Interviewer: A phenylalanine stands out among the helical residues of this site, on an SLH domain-containing protein from Gammaproteobacteria. We have an antibody Fv against it, with each chain numbered sequentially.

Target: MGGKCDVPQYYDIDFPRFDETAQQIAHATGCGIIGDTSLIGAIKPHPVKGYLTRREAVFMAIQGTSLKVTKQEPDTVTVE

Starting Fv: VH: QVQLQQPGAELVKPGASVKLSCKASGYTFTHLAIHWVKQRPGRGLEWIGRISTLKGKTAYNEKFKSKATLTVDKPSSTAYMALSSLTSADSAVYYCAREGLVFGEQLAYWGQGTTLTVSS VL: QAVVTQESALTTSPGETVTLTCRSSTGAVTRGNYANWVQEKPDHLFTGLIGGFGNRVPGVPARFSGSLIGDKAALTITGGQTEDEAIYFCALRYDGVWVFGGGTKLTVL

Folding the sequences together gives this model.
């Protein structure tokens, strides 16, 4: 069915950097968040709050930013 | 079970070139960069560079820019490092390492290393 | 180029807590340096332990933790075990380039 990015959990995170936010979304989950941190790591993300899958949490984190999800797989989300 | 397979040893003559391989398995090769690291006895570790396996984008330690060239072969899930104009200073163990799943935050999984001996 | 400095050797005992440090020649270690800790055991067996913002590599025991303490990155081993005897390297990222420290030999007696 769904993959490791589709397991829900509770989030209440508000970090000033997307790279730290992504690591908090997916650390130790098996869900991969792929991207070039030299280009996108320092972008300030939208806060992530709620009962969300890891995939949904990534989409919430990029709201109002220049970031896009460019590829989605059961266990990975690619952001540019 | 992420695995990075490297040949154990290479013996080459000064002035030659060599192409070291790193065959990856246990994950989707095109998602994560492969890093290369040099270890000489008593000299610790030196980061050589990394290559994005999807688009082949590289970054190098300036010290190694004229020595090393990183490439990938997607069909075989293999990363390569070519070393040119070999001297005895290039004798070392060379490792490949796969970065972590979340923005490459970790030098997470390492190959067993290839011992390169440059000897006349 | 930045120089990353670690203690050359430390000794601990089973059950004790030990902290290894990692200093940058450029100033205080920041979160953006993605302090990494890697363990080397005989014969050239390298295992990633921690990277990013203190994130353990999957499968690494919880006794290993990474942090920033003062101006340095730190690896803390809480309740060290005899199998933790190894060489520990830190690496710091500067503008996409990684620099390794000289390694700390940890002896567990």

How do they meet?

Designer: Every structure and outcome here is a computed prediction rather than a measurement. That phenylalanine, target Phe18, joins target Ala22, Ile33 and Ile40 around heavy Phe103 of CDR-H3. Nearby, light Tyr34 and Phe53 lie against the helix bearing target Asp19.

Interviewer: What does heavy Lys55Arg + heavy Leu101Phe + light Phe53Gln do?

Designer: It scores far below the start, which remains the incumbent. No reliable pose emerges. Heavy Leu101 packed against target Gly30, and light Phe53 covered target Asp19, Glu20 and Gln23, so crowding or lost aromatic packing could be responsible.

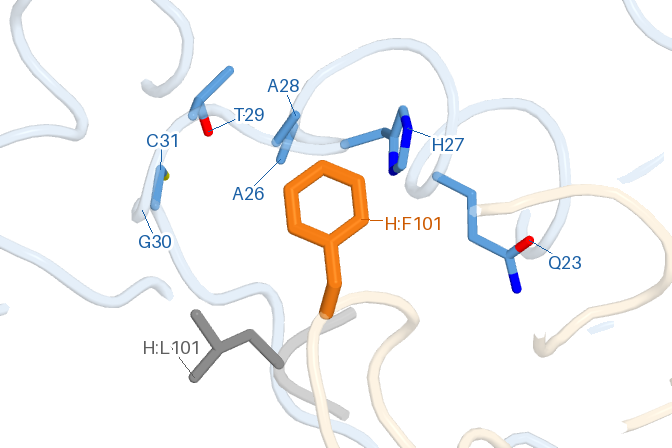
Heavy Leu101Phe overlaid on the earlier pose near target Gly30 and Cys31, with the old side chain gray, the new orange and the target blue. Dashes in these pictures mark polar contacts in a single prediction; the text counts only contacts that most of the models share.

Interviewer: And heavy Leu101Val + Phe103Tyr + Glu105Ser?

Designer: This is predicted to be strongly deleterious, and its placement is uncertain. Tyrosine would bring a hydroxyl into the largely nonpolar pocket around heavy Phe103, though the accompanying mutations prevent assigning blame.

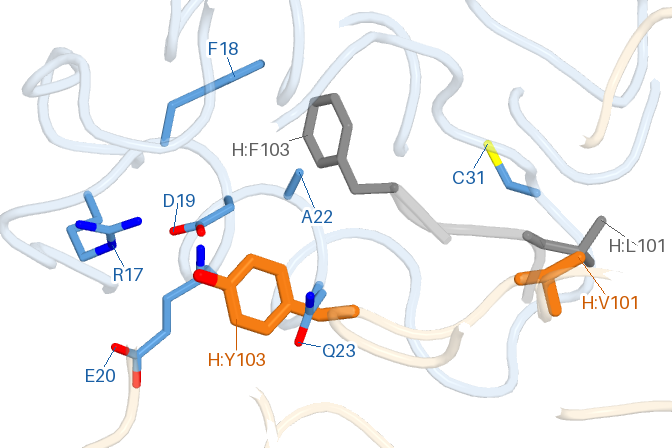
Heavy Phe103Tyr and Leu101Val overlaid on the earlier pose near target Phe18, Asp19 and Ala22.

Interviewer: How about heavy Gln106Glu + light Asp95Asn?

Designer: It scores above the start and becomes the incumbent. Neither position holds a lasting contact before or after, so the cause is unclear. Elsewhere, a backbone hydrogen bond to target Gln23 passes from light Phe53 to heavy Val102.

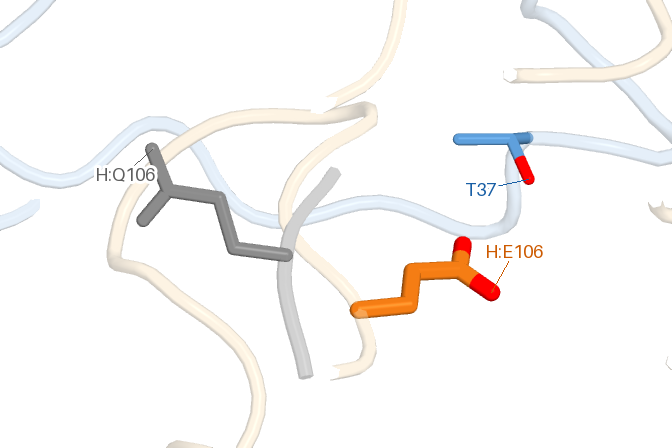
Heavy Gln106Glu near target Thr37.

Interviewer: What about heavy His31Ser + Phe103Ile + Glu105Gly?

Designer: That mutant falls far below the incumbent, without a dependable pose. Heavy His31 hydrogen-bonded to target Glu73, which serine may be too short to reach, and isoleucine may fill the pocket less well than a ring.

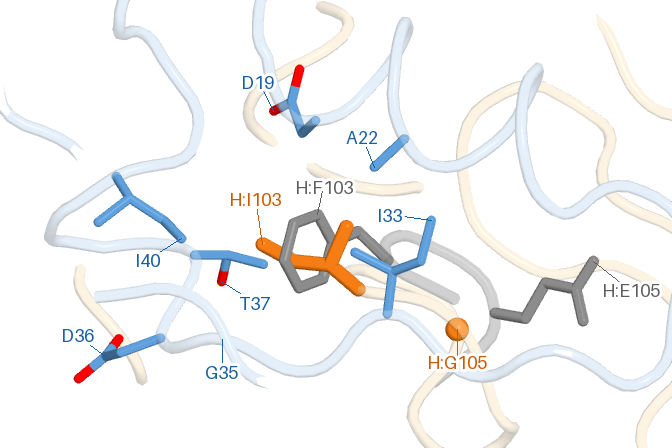
Heavy Phe103Ile and Glu105Gly near target Asp19, Ala22, Ile33 and Ile40.

Interviewer: Heavy Lys57Ser + Val102Ser + Gly104Lys?

Designer: The prediction is strongly deleterious, with no trustworthy structure. Only heavy Val102 had steady contacts, against target Ala22, Gln23 and Ala26. Serine offers less nonpolar surface there, and replacing glycine may strain the loop.

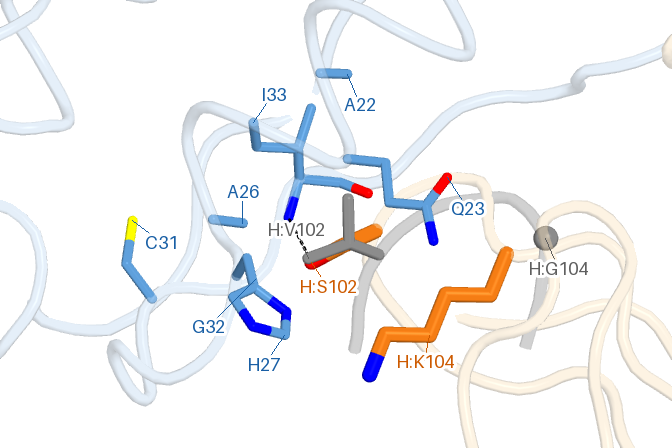
Heavy Val102Ser and Gly104Lys near target Ala22, Gln23 and Ala26.

Interviewer: Take heavy His31Tyr + heavy Leu32Ile + light Phe53Val + light Arg56Lys.

Designer: It scores far below the incumbent and cannot be placed confidently. The mutations put at risk heavy His31's hydrogen bond to target Glu73 and light Phe53's broad helix contact, which valine probably cannot match.

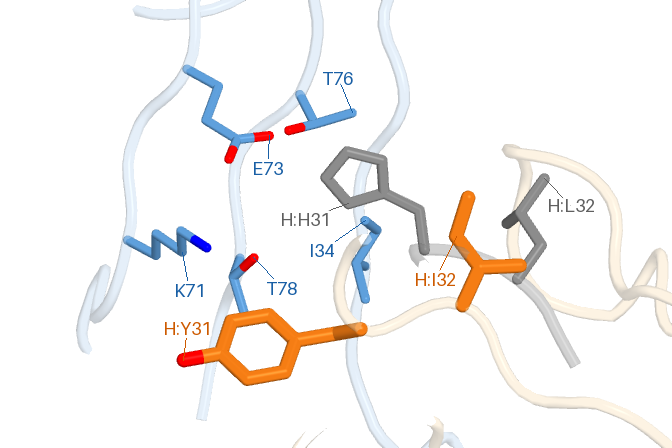
Heavy His31Tyr and Leu32Ile near target Ile34 and Glu73.

Interviewer: What happens with heavy Lys55Arg + Glu105Arg?

Designer: The pair is predicted to be strongly deleterious, and the pose is unresolved. Heavy Lys55 had no stable contact and heavy Glu105 only grazed target Gln23, so the old contacts offer little explanation.

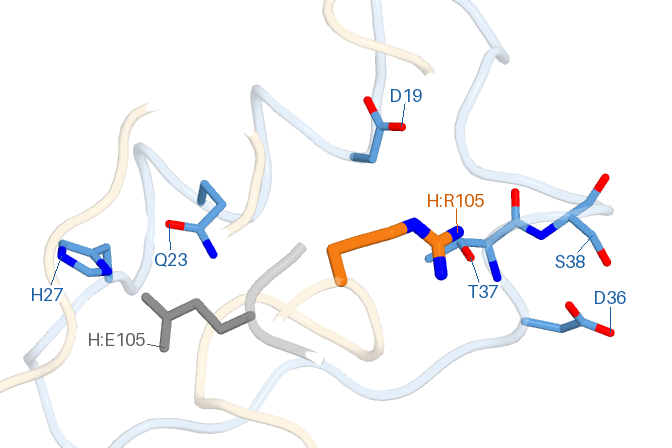
Heavy Glu105Arg overlaid on the earlier pose near target Asp19, Gln23 and His27.

Interviewer: And heavy Thr30Asn + Gly100Pro + Glu105Arg + Ala108Phe?

Designer: This scores far above the incumbent and replaces it. None of the new side chains holds a steady contact, but the pose shifts. Heavy Arg50 gains a salt bridge to target Asp36, heavy His31 trades target Glu73 for packing on Ile34, and heavy Leu101 leaves target Gly30 and Ile33. Proline might stiffen CDR-H3 into a useful shape, though no mutation is isolated. Heavy Arg105 is evidently tolerated in this setting.

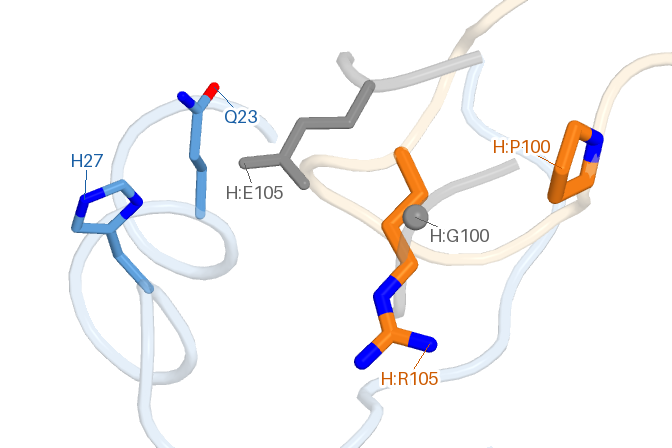
Heavy Glu105Arg and Gly100Pro near target Gln23 and His27.

Interviewer: What of heavy Lys55Arg + light Arg31Gln + light Trp98Leu?

Designer: It is predicted to be beneficial and is the new incumbent. Heavy Arg55 keeps the salt bridge that lysine now makes with target Glu80, while light Gln31 gives up one with target Glu20. Light Arg93 gains a hydrogen bond to target Ser38 and no longer sits close to target Arg17, perhaps easing repulsion.

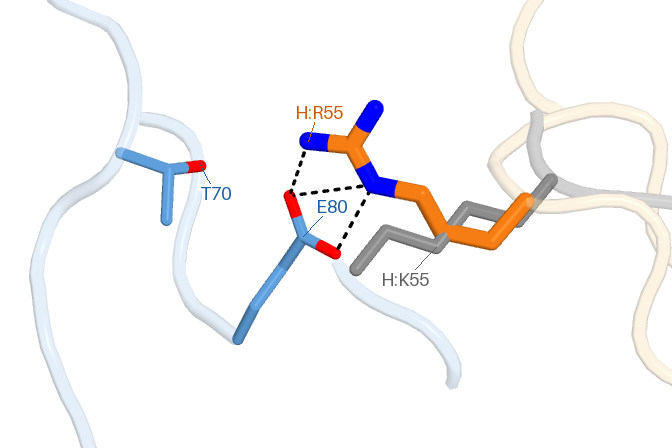
Heavy Lys55Arg near target Thr70 and Glu80.

Interviewer: Next, heavy Arg55Lys + heavy Phe103Ile + heavy Glu106Gln + light Asn95Asp?

Designer: That scores below the incumbent. Lysine preserves the bridge to target Glu80, but heavy Ile103 misses target Ile40, and heavy Gln106 only brushes target Thr37, where glutamate packed. Looser packing is a plausible cause.

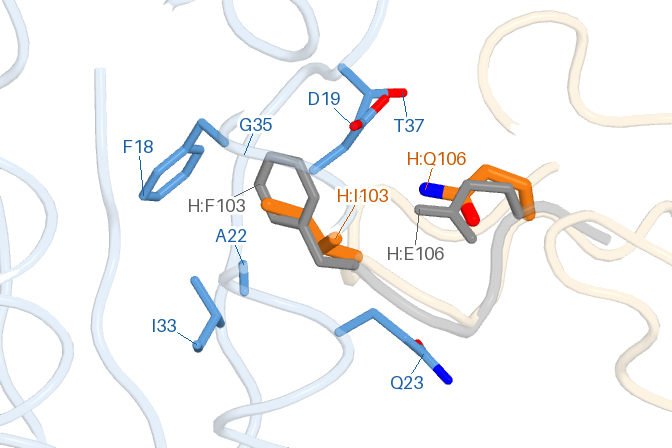
Heavy Phe103Ile and Glu106Gln near target Phe18, Ile33 and Thr37.

Interviewer: Heavy Val102Leu + light Phe53Leu + light Gly96Asn?

Designer: These are predicted to be deleterious together. Heavy Leu102 packs more fully along target Gly32 to Ile34, but light Leu53 loses the ring's contacts with target Asp19, Glu20 and Gln23. That loss may outweigh the gain.

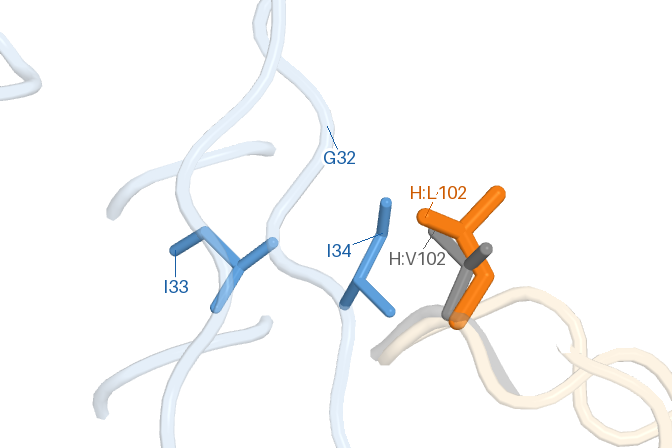
Heavy Val102Leu near target Gly32, Ile33 and Ile34.

Interviewer: How does heavy Ile34Asp + heavy Glu99Asn + light Asn33Ala fare?

Designer: It scores below the incumbent. These positions had almost no target contact, and light Arg93 switches its hydrogen bond from target Ser38 to Thr37. Replacing a nonpolar residue with aspartate might disturb the loops' support, but the contacts leave this open.

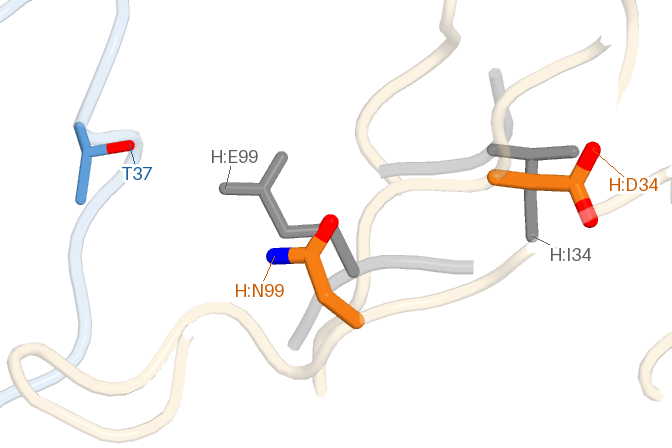
Heavy Glu99Asn and Ile34Asp near target Thr37.

Interviewer: And heavy Phe103Asn + light Gly96Val?

Designer: A strongly deleterious result is predicted. Heavy Asn103 hydrogen-bonds to the backbone of target Ala22 and Ile33 but abandons target Phe18 and Ile40, among others. Light Val96 adds packing on target Ser38. Neither gain seems to replace a buried ring.

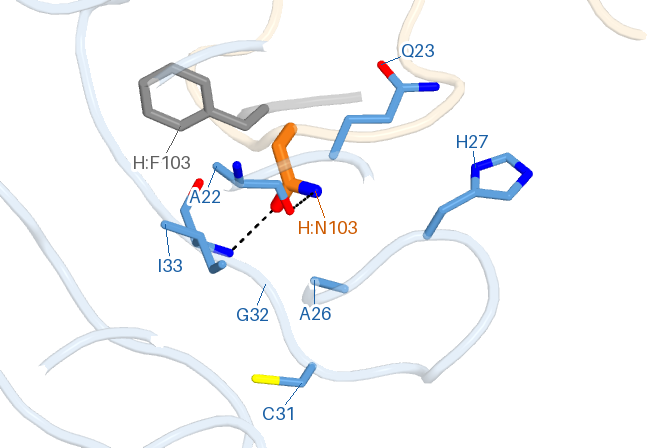
Heavy Phe103Asn near target Ala22 and Ile33.

Interviewer: What about heavy Leu32Phe + heavy Val102Leu + light Arg93Phe?

Designer: The mutant scores far below the incumbent. Heavy Leu102 moves into the pocket, and heavy Phe103 loses target Phe18, Asp19 and its backbone bond to Ile33. Light Phe93 cannot hydrogen-bond to target Ser38 as arginine did. The loop appears to slip into a poorer register.

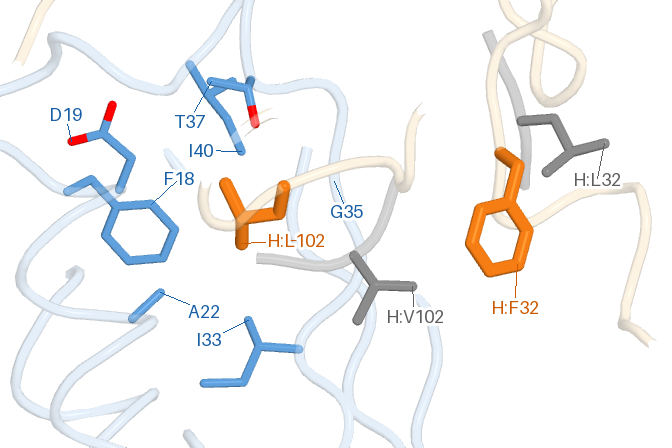
Heavy Val102Leu and Leu32Phe with target Phe18, Ala22, Ile33 and Ile40.

Interviewer: Consider heavy Glu99Ser + heavy Arg105Ala + heavy Glu106Gln + light Tyr34Pro.

Designer: It is predicted to be strongly deleterious and yields no credible pose. Light Tyr34 hydrogen-bonded to target Asp19 and packed on Thr37. Proline lacks both the hydroxyl and the reach, though the heavy mutations may contribute too.

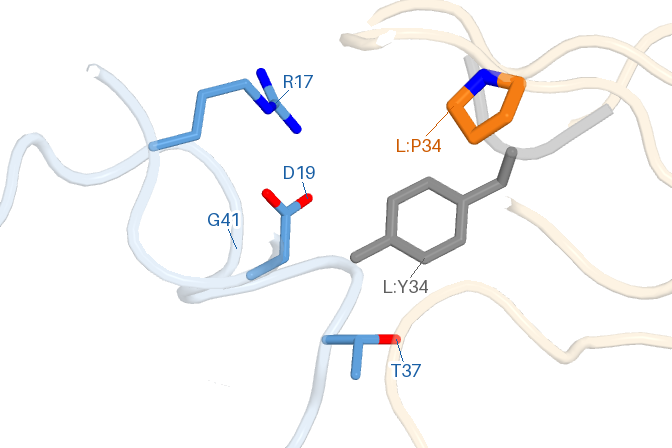
Light Tyr34Pro overlaid on the earlier pose near target Asp19 and Thr37.

Interviewer: Heavy Pro100Gly + Leu101Glu + Val102Asn + Phe103Ile?

Designer: This lands far below the incumbent, its binding mode uncertain. Heavy Leu101 packed against target Asp36, which could repel glutamate. The loop also loses its proline and the pocket-filling ring.

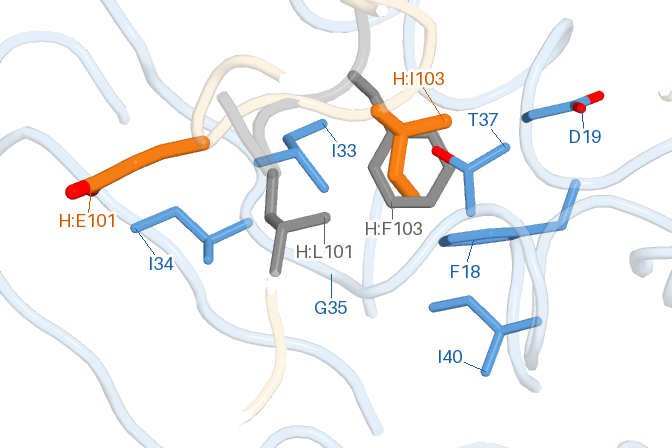
Heavy Phe103Ile and Leu101Glu near target Phe18, Ile33, Gly35 and Ile40.

Interviewer: And heavy Gly104Leu + heavy Glu106His + light Asn55Arg + light Gly96Ser?

Designer: It scores far below the incumbent. Heavy Leu104 adds packing on target Gln23 and Ala26, heavy His106 retains target Thr37, and light Arg55 loses only a glancing contact with target Gln23. The contacts do not explain the drop, though the loops may need their glycines.

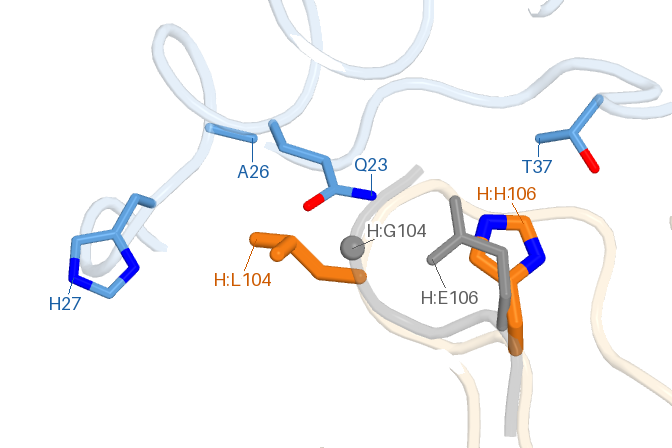
Heavy Gly104Leu and Glu106His near target Gln23, Ala26 and Thr37.

Interviewer: Which design comes out best overall?

Designer: The one carrying heavy Thr30Asn + Lys55Arg + Gly100Pro + Glu105Arg + Gln106Glu + Ala108Phe and light Arg31Gln + Asp95Asn + Trp98Leu. It scores far above the start, with a confidently predicted interface.

Final Fv: VH: QVQLQQPGAELVKPGASVKLSCKASGYTFNHLAIHWVKQRPGRGLEWIGRISTLRGKTAYNEKFKSKATLTVDKPSSTAYMALSSLTSADSAVYYCAREPLVFGRELFYWGQGTTLTVSS VL: QAVVTQESALTTSPGETVTLTCRSSTGAVTQGNYANWVQEKPDHLFTGLIGGFGNRVPGVPARFSGSLIGDKAALTITGGQTEDEAIYFCALRYNGVLVFGGGTKLTVL

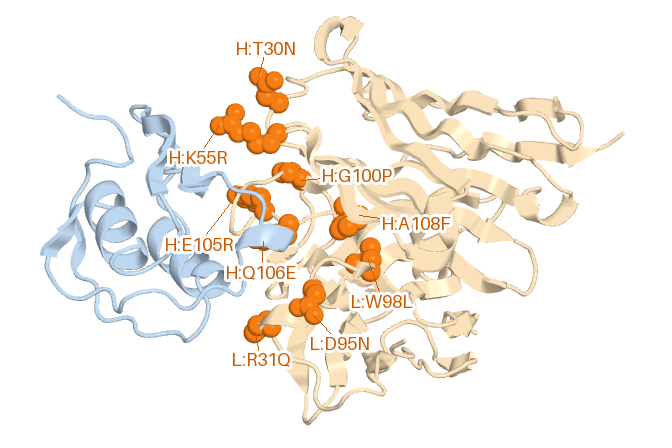
The final complex, with the target pale blue, the binder pale orange and side chains that differ from the start as orange spheres.

Interviewer: So what does this target want?

Designer: The predictions favor phenylalanine at heavy 103, filling the pocket of target Phe18, Ala22, Ile33 and Ile40, with backbone hydrogen bonds from heavy 103 and 101 to target Ile33 and Gly35. They favor aromatics along the helix: light Tyr34 bonding to target Asp19, and light Phe53 covering Asp19, Glu20 and Gln23. Around that core, positive side chains at heavy 50 and 55 meet target Asp36 and Glu80, light Arg93 donates a hydrogen bond to target Ser38, and heavy Glu106 rests on target Thr37.

Because the mutations come in groups, individual preferences are inferences. Still, the predictions argue against smaller or more polar replacements for those rings, and against extra bulk at heavy 102 or 104. Added contacts alone are a poor guide, since the largest predicted gain comes from residues that make no steady contact and may instead shape the loops.